# Fitting an antibody to a mixed polar and aromatic surface on a phage protein

A protein surface that mixes charged side chains with aromatic rings poses two chemical problems at once. A binder must cover the nonpolar parts closely, and it must compensate the polar groups that it takes away from water. Here the target is a phage protein with such a surface, and the binder is an antibody Fv.

Target sequence: MIDVTTVSQNDPFEFQVTVKEKDSESQHRVTMGSDDYHKLGGNDTSPEECIEAAFRFLLDREPKESILGKFDVSVISRYFPEFRDKFPDYLKA

Starting design: VH: QVQLVQSGAEVKKPGASVKVSCKASGYISTFSEINWVRQATGQGLEWMGWIALLRDVTGYAQKFQGRVTMTRNTSISTAYMELSSLRSEDTAVYYCARRNENSPINTLEYWGQGTTVTVSS VL: QSVLTQPPSVSAAPGQKVTISCSGSSSNIGGNYVSWYQQLPGTAPKLLIYDDDERPSGIPDRFSGSKSGTSATLGITGLQTGDEADYYCGTEDKSNNGSTVFGGGTKLTVL

Backbone model:
Amino acid sequence: MIDVTTVSQNDPFEFQVTVKEKDSESQHRVTMGSDDYHKLGGNDTSPEECIEAAFRFLLDREPKESILGKFDVSVISRYFPEFRDKFPDYLKA
Amino acid sequence: QVQLVQSGAEVKKPGASVKVSCKASGYISTFSEINWVRQATGQGLEWMGWIALLRDVTGYAQKFQGRVTMTRNTSISTAYMELSSLRSEDTAVYYCARRNENSPINTLEYWGQGTTVTVSS
Amino acid sequence: QSVLTQPPSVSAAPGQKVTISCSGSSSNIGGNYVSWYQQLPGTAPKLLIYDDDERPSGIPDRFSGSKSGTSATLGITGLQTGDEADYYCGTEDKSNNGSTVFGGGTKLTVL
Repeated sequence: MIDVTTVSQNDPFEFQVTVKEKDSESQHRVTMGSDDYHKLGGNDTSPEECIEAAFRFLLDREPKESILGKFDVSVISRYFPEFRDKFPDYLKA
Repeated sequence: QVQLVQSGAEVKKPGASVKVSCKASGYISTFSEINWVRQATGQGLEWMGWIALLRDVTGYAQKFQGRVTMTRNTSISTAYMELSSLRSEDTAVYYCARRNENSPINTLEYWGQGTTVTVSS
Repeated sequence: QSVLTQPPSVSAAPGQKVTISCSGSSSNIGGNYVSWYQQLPGTAPKLLIYDDDERPSGIPDRFSGSKSGTSATLGITGLQTGDEADYYCGTEDKSNNGSTVFGGGTKLTVL
């Protein structure tokens, strides 16, 4: 379960993300600039939905313990060049 | 404890290549990367690029595109930086550095001891 | 010329305060976290400040960082002779393919 709470709606958006599993949870502080939001689908998707989808992408590939505790959403493409190409698939889940 | 141990000093002639190694200890994940930073005598820090330790992903500074190749051997947690077509201005100390994985990308907390590369005819 | 601009040198007496500036742009300091590094003679750089104003464990609170707009500042109070070093700011620069950039460095002399 991915719980996204908005900390700031200013540019950049800031979020507290909690990933809950049966016996453990992890917490992450994430930022997203308005330019990145628009590139990821901003007209049809809330900022919180974008972050939740980004975490679904990451969790398909990594355990929650391996995800950075603090990062800007643009960092995902650094480690996963396929992120932008695959991201729309995660908006529908 | 995170440690970075680099290979020893190198002396090269102009036109040759050099390959520096950096062995990382500690936990390694998809978000683990090695950054390479050089410093000529009496000069500032110059970022060269980075390589992920577990994925085949690199990023090179524009200045070094075409001359630098970064590789890794994941089974021994070692990153390599190879610089080709060496010139005298490539004489520098070459550092590997690793960020704190709970901080933004540009925060280089752990540094290797440095590898001196001297390019002279 | 480095992307981030620092004064080439600063000096002050023991016990005094000094600040070191780092000027950039909206593509680097203005939109990204700033870090500061201390380099003692003959050694590798050491992280002093990360995330604009945070100190790693073991760094005394007389070192401080701040950021305003496209400029960052390192503050050092209670200067000691052991503080003589080169100081570098660093951050990401999105106009440079998201690469890391450093300031040109500032030599601190404690007189």

Every structure and binding outcome below comes from prediction, not from experiment. Numbering is sequential along each chain; antibody residues are marked VH or VL, and unmarked residues belong to the target. Each trial makes one swap in the template, the best design so far.

At the start, VH E33, VH W50 and VH I105 gather around target R78 and Y79. VH F31 lies against a patch that includes I67, L68 and F80, while VL D51 pairs with K70.

## The VH loops at the target's helix and strands

Trial 1 swaps I to Q at VH position 105, in CDR-H3, where isoleucine rests against V75, R78 and Y79 on a target helix. Predicted binding is essentially unchanged, and the template stays. Glutamine finds no steady partner, but VH F31 gains a backbone hydrogen bond to Y79 and VH P104 meets F71, which may offset the losses.

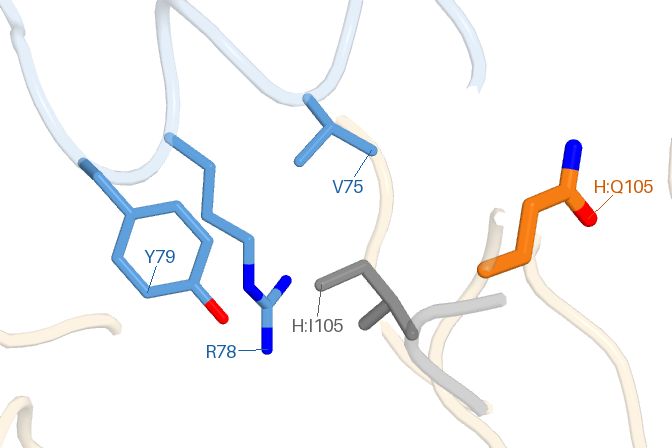
I to Q at VH position 105, with the old side chain gray, the new one orange, and target V75, R78 and Y79 blue. Each close-up shows one of several predicted models, with close polar atoms joined by dashes; a bond that most other predictions lack is treated as absent in the text.

Trial 2 swaps P to Y at VH position 104, where proline only grazes K70. The swap is predicted to strengthen binding greatly, and this design becomes the template. Tyrosine lies against the strand residues R29, T31, K70 and F71 and hydrogen bonds to E14, while its backbone pairs with that of D72. The backbone of VH N102 also bonds to K70. The broad ring probably covers surface that proline cannot reach, anchoring the loop along the strands.

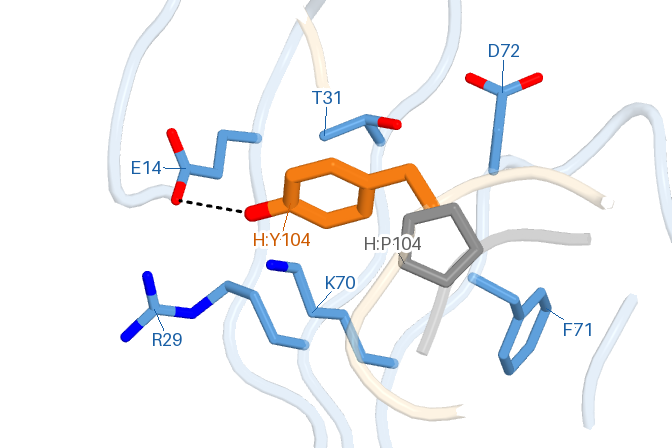
P to Y at VH position 104, with target E14, R29, T31, K70, F71 and D72.

Trial 3 turns to CDR-H2, with R to L at VH position 55. Arginine hydrogen bonds to the Y79 backbone, leans on F80 and forms a salt bridge with E82. The variant comes out level in the prediction and is not kept. Leucine touches Y79 and F80, suggesting that nonpolar contact can stand in for arginine's polar bonds.

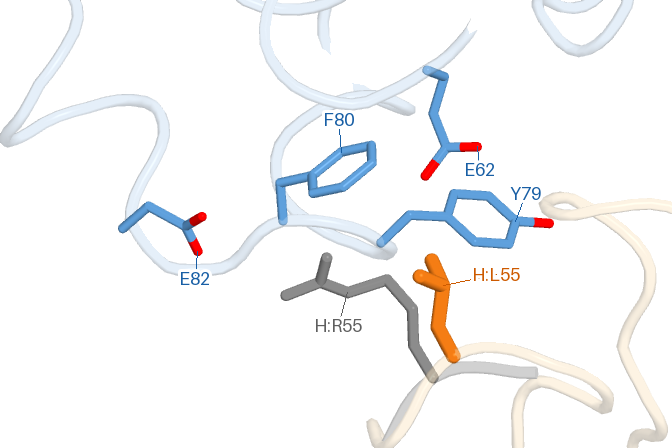
R to L at VH position 55, with target E62, Y79, F80 and E82.

Trial 4 swaps R to F at VH position 55, replacing the same links to Y79, F80 and E82. The predicted effect is negative, so arginine remains. Phenylalanine meets E62 and S66 instead, and VH T30 loses its hold on E62 and F80. The rigid ring seems to fit arginine's place poorly, disturbing its neighbours.

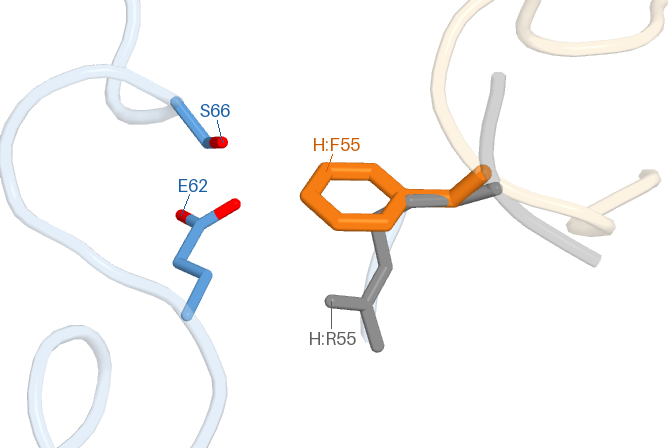
R to F at VH position 55, with target E62 and S66 and the template laid onto the new pose.

Trial 5 swaps S to A at VH position 103, a CDR-H3 serine that just brushes K70. Predicted binding hardly moves, and the template is retained. Alanine stays at the fringe of K70 and F71, and VH N106 loses a hydrogen bond to Y79. The serine hydroxyl appears to contribute little.

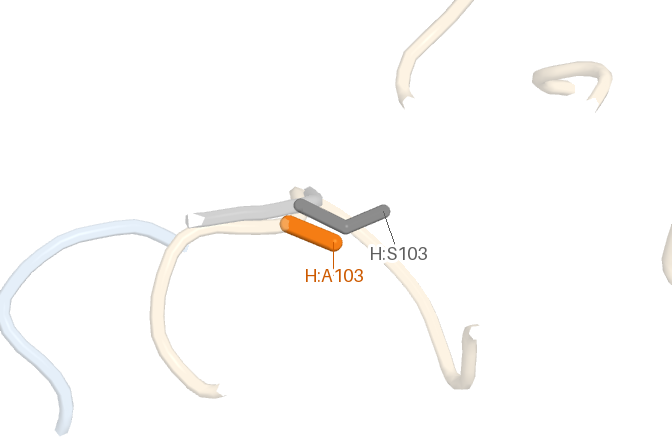
S to A at VH position 103, with no target residue close enough to be drawn.

## Around target R78, Y79 and the neighbouring strands

Trial 6 swaps E to V at VL position 92, in CDR-L3, where the template's glutamate forms a salt bridge with R78. The variant comes out ahead in the prediction and becomes the template. Valine makes no lasting target contact, so the contacts do not explain the gain. One possibility is that R78, already paired with VH E33, does not repay the cost of removing water from another acid.

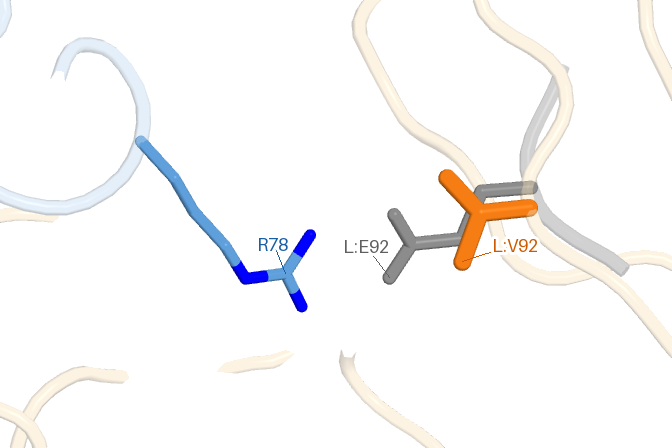
E to V at VL position 92, with target R78.

Trial 7 swaps Y to S at VH position 104, where tyrosine covers R29, T31, K70 and F71 and pairs with the D72 backbone. This is predicted to weaken binding sharply, and tyrosine stays. Serine only skims K70, and the backbone bond from VH N102 to K70 disappears. A hydroxyl on a short side chain apparently cannot replace the ring's broad surface.

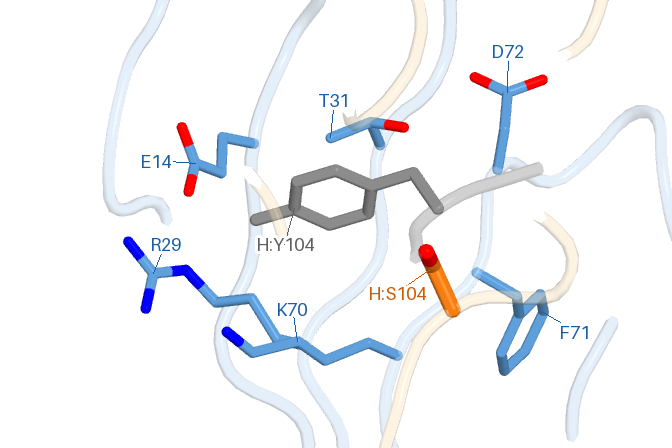
Y to S at VH position 104, with target E14, R29, T31, K70, F71 and D72.

Trial 8 swaps R to G at VH position 55, removing the side chain that reaches Y79, F80 and E82. The design falls far behind in the prediction and is set aside. Glycine has no steady contact with the target, and nothing is gained elsewhere. Unlike leucine, it offers no substitute packing, and it may also loosen the loop.

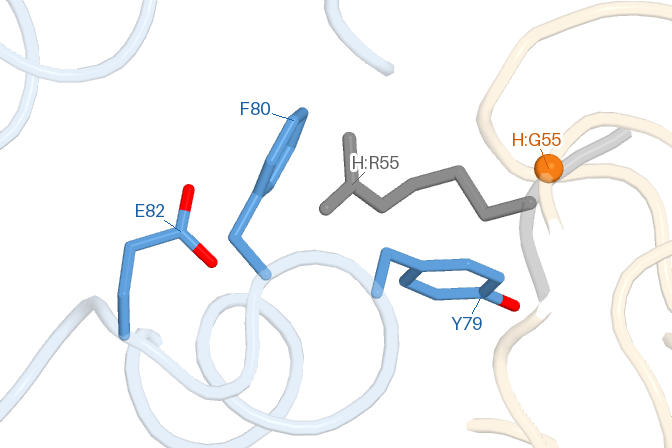
R to G at VH position 55, with target Y79, F80 and E82.

Trial 9 swaps R to I at VH position 55, again starting from arginine's contacts with Y79, F80 and E82. The predicted effect is neutral, leaving the template as it is. Isoleucine rests against Y79. Together with leucine, this suggests that aliphatic bulk, which arginine's stem also supplies, is enough without the salt bridge.

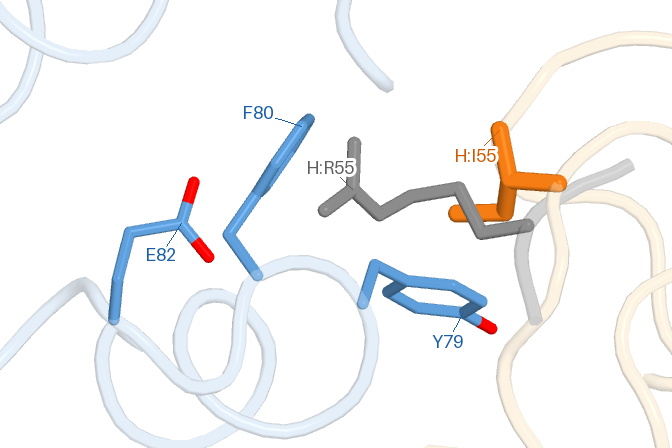
R to I at VH position 55, with target Y79, F80 and E82.

Trial 10 swaps N to P at VH position 106, in CDR-H3, where asparagine touches R78 and hydrogen bonds to Y79. The swap is predicted to stabilize the complex and is carried forward. Proline keeps the R78 contact, VH R99 now hydrogen bonds to Y79, and VH E101 reaches L68. Because proline restricts the backbone, it may hold the loop in a shape that places these neighbours well.

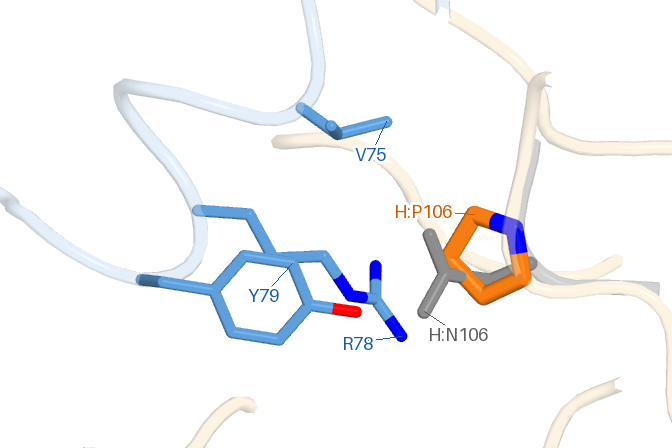
N to P at VH position 106, with target V75, R78 and Y79.

## The CDR-H1 patch and the charged contacts near VL

Trial 11 swaps F to Y at VH position 31. Phenylalanine sits among S66, I67, L68, Y79 and F80, with a backbone hydrogen bond to Y79. The prediction shows no clear change, and phenylalanine is retained. Tyrosine keeps most of the packing and hydrogen bonds to E62, but the backbone bond is lost, as is VH T30's packing against E62. These changes plausibly cancel.

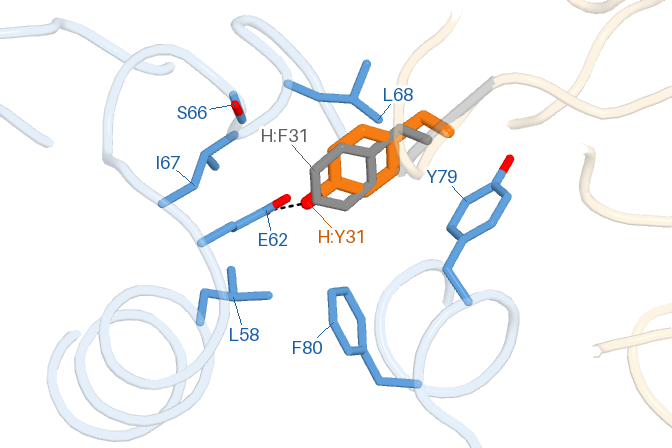
F to Y at VH position 31, with target E62, S66, I67, L68, Y79 and F80.

Trial 12 swaps K to R at VL position 94, where the CDR-L3 lysine forms salt bridges with D36 and D72. Predicted binding holds steady, so lysine stays. Arginine bridges the same aspartates, suggesting that either positive group suits this acidic spot.

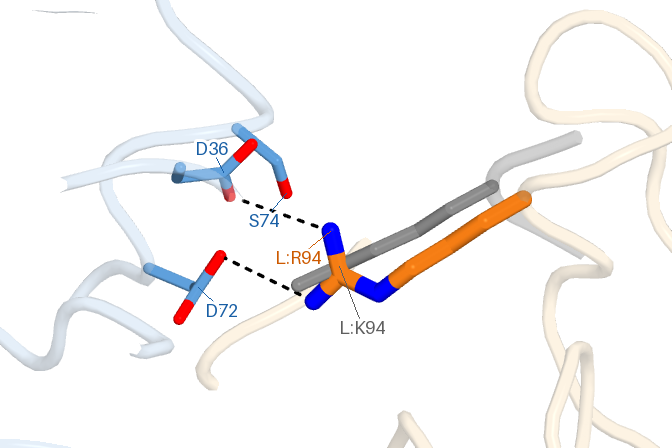
K to R at VL position 94, with target D36, D72 and S74.

Trial 13 swaps D to W at VL position 51, the CDR-L2 aspartate paired with K70. The predicted effect is strongly negative, and the swap is dropped. The variant cannot be placed reliably on the target, so its contacts are unknown. Lost charge pairing and the bulk of tryptophan are both possible causes, which this trial cannot separate.

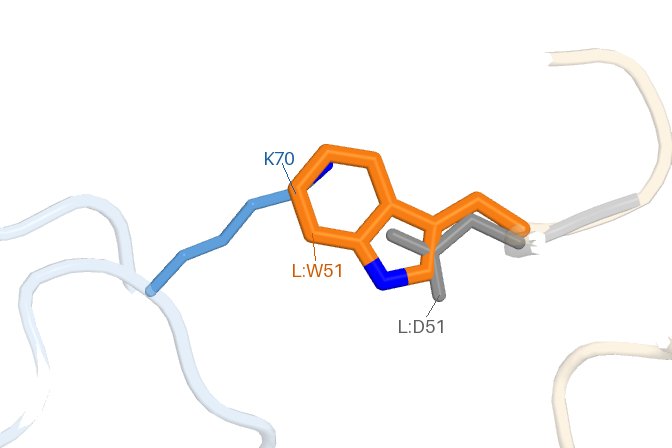
D to W at VL position 51, with target K70 and the variant laid onto the template's pose.

## VH side chains facing target K70 and the helix

Trial 14 swaps S to E at VH position 103, where serine lightly touches K70 and F71. The swap is predicted to destabilize the complex severely and is not kept. Glutamate forms a salt bridge with K70, but the antibody shifts on the target. Packing is lost between VH F31 and F80, VH E33 and Y79, and VH E101 and L68, while VH R99 approaches the like-charged R78. The new pair seems to come at the expense of the wider fit.

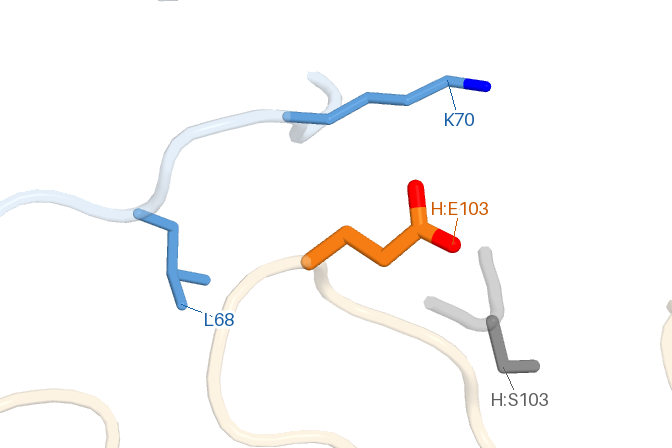
S to E at VH position 103, with target L68 and K70 and the template laid onto the new pose.

Trial 15 repeats R to F at VH position 55 on the present template, where arginine still engages Y79, F80 and E82. The variant comes out behind in the prediction, and arginine stays. This time the ring makes only glancing contact with Y79 and F80, and VH F31 loses touch with F80. In both settings, phenylalanine appears to fit poorly and unsettle CDR-H1.

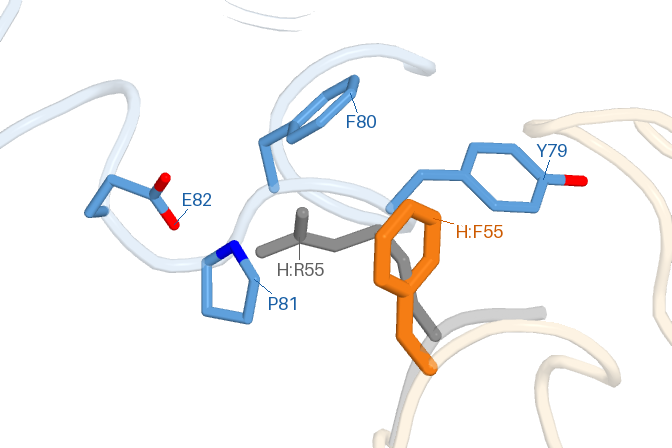
R to F at VH position 55, with target Y79, F80, P81 and E82.

Trial 16 swaps Y to P at VH position 104, restoring the starting residue where tyrosine covers R29, T31, K70 and F71. Binding is predicted to weaken greatly, so the template stands. Proline touches K70, F71 and D72 and keeps the backbone bond to D72, but it misses R29 and T31. Hydrogen bonds from VH N102 to K70 and from VL Y33 to T31 also vanish. Backbone pairing alone therefore seems insufficient without the ring's reach.

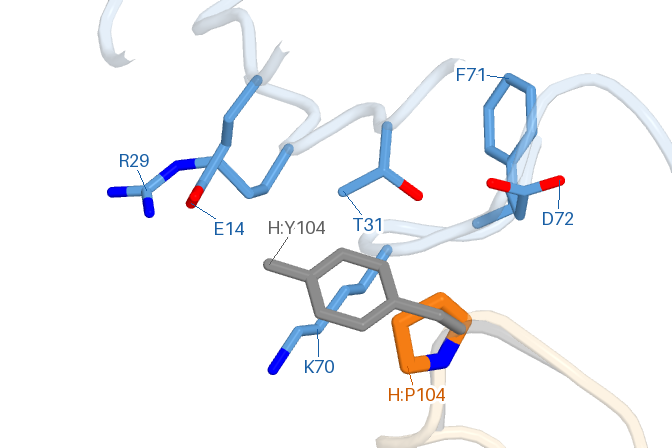
Y to P at VH position 104, with target E14, R29, T31, K70, F71 and D72.

Trial 17 swaps S to D at VH position 103, at the margin of K70 and F71. The predicted effect is large and negative, and serine remains. Aspartate contacts K70 and hydrogen bonds to its backbone, while VH E101 leaves L68 and VL K94 loses its bridge to D36. Since alanine is tolerated and both acids fare badly, the likely trouble is added charge or bulk near a lysine already paired with VL D51.

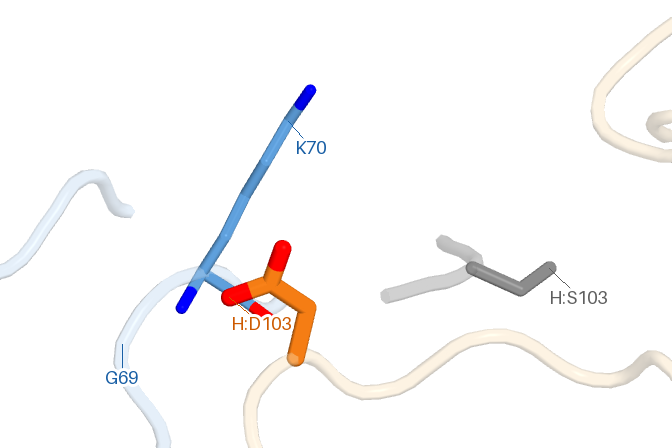
S to D at VH position 103, with target G69 and K70 and the template laid onto the new pose.

Trial 18 swaps N to W at VH position 35, in CDR-H1, where asparagine scarcely reaches R78. The variant lands far behind in the prediction and is discarded. Tryptophan presses against R78, and CDR-H3 gains contacts with E14 and V75, but VH T30 loses E62 and F80. This position usually lies near the junction of VH and VL, where a large ring may distort the binding surface.

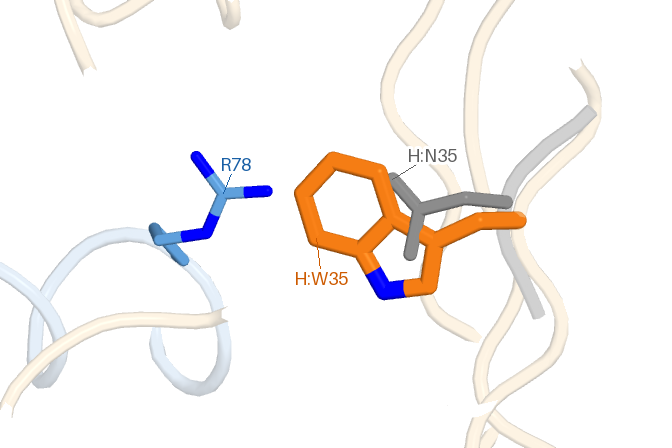
N to W at VH position 35, with target R78.

## The whole interface

The best design carries P to Y at VH position 104, E to V at VL position 92 and N to P at VH position 106. It comes out far ahead of the starting design in the prediction, and its interface is modelled with confidence.

Final design: VH: QVQLVQSGAEVKKPGASVKVSCKASGYISTFSEINWVRQATGQGLEWMGWIALLRDVTGYAQKFQGRVTMTRNTSISTAYMELSSLRSEDTAVYYCARRNENSYIPTLEYWGQGTTVTVSS VL: QSVLTQPPSVSAAPGQKVTISCSGSSSNIGGNYVSWYQQLPGTAPKLLIYDDDERPSGIPDRFSGSKSGTSATLGITGLQTGDEADYYCGTVDKSNNGSTVFGGGTKLTVL

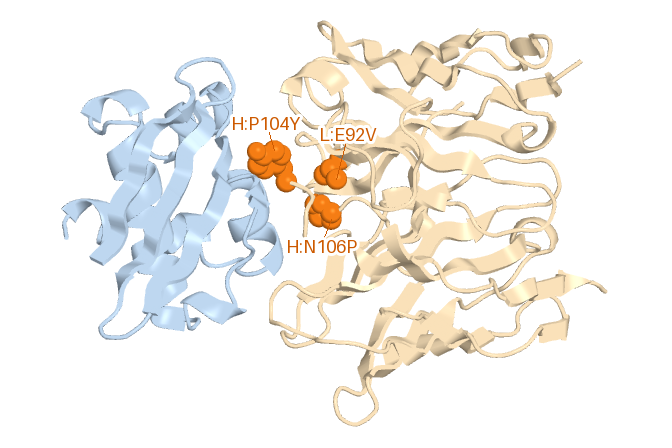
The whole final complex, with the target pale blue, the binder pale orange and the side chains that differ from the start as orange spheres.

Along the target's strands, the predictions favor tyrosine at VH position 104, reaching R29 and T31 while its backbone pairs with D72. Beside it, they favor a small, uncharged residue at VH position 103 and proline at VH position 106. Around the helix, VH E33, VH W50 and VH R99 hold the R78 and Y79 region in the model, although no trial tests them. Phenylalanine or tyrosine suits VH position 31, and arginine, leucine or isoleucine suits VH position 55. In VL, the predictions favor aspartate at position 51 for target K70, lysine or arginine at position 94 for target D36 and D72, and valine over glutamate at position 92.

They disfavor serine or proline at VH position 104, acids at VH position 103, glycine or phenylalanine at VH position 55, and tryptophan at VH position 35 or VL position 51. On this surface, broad aromatic coverage and undisturbed neighbouring contacts do more for predicted binding than an extra salt bridge.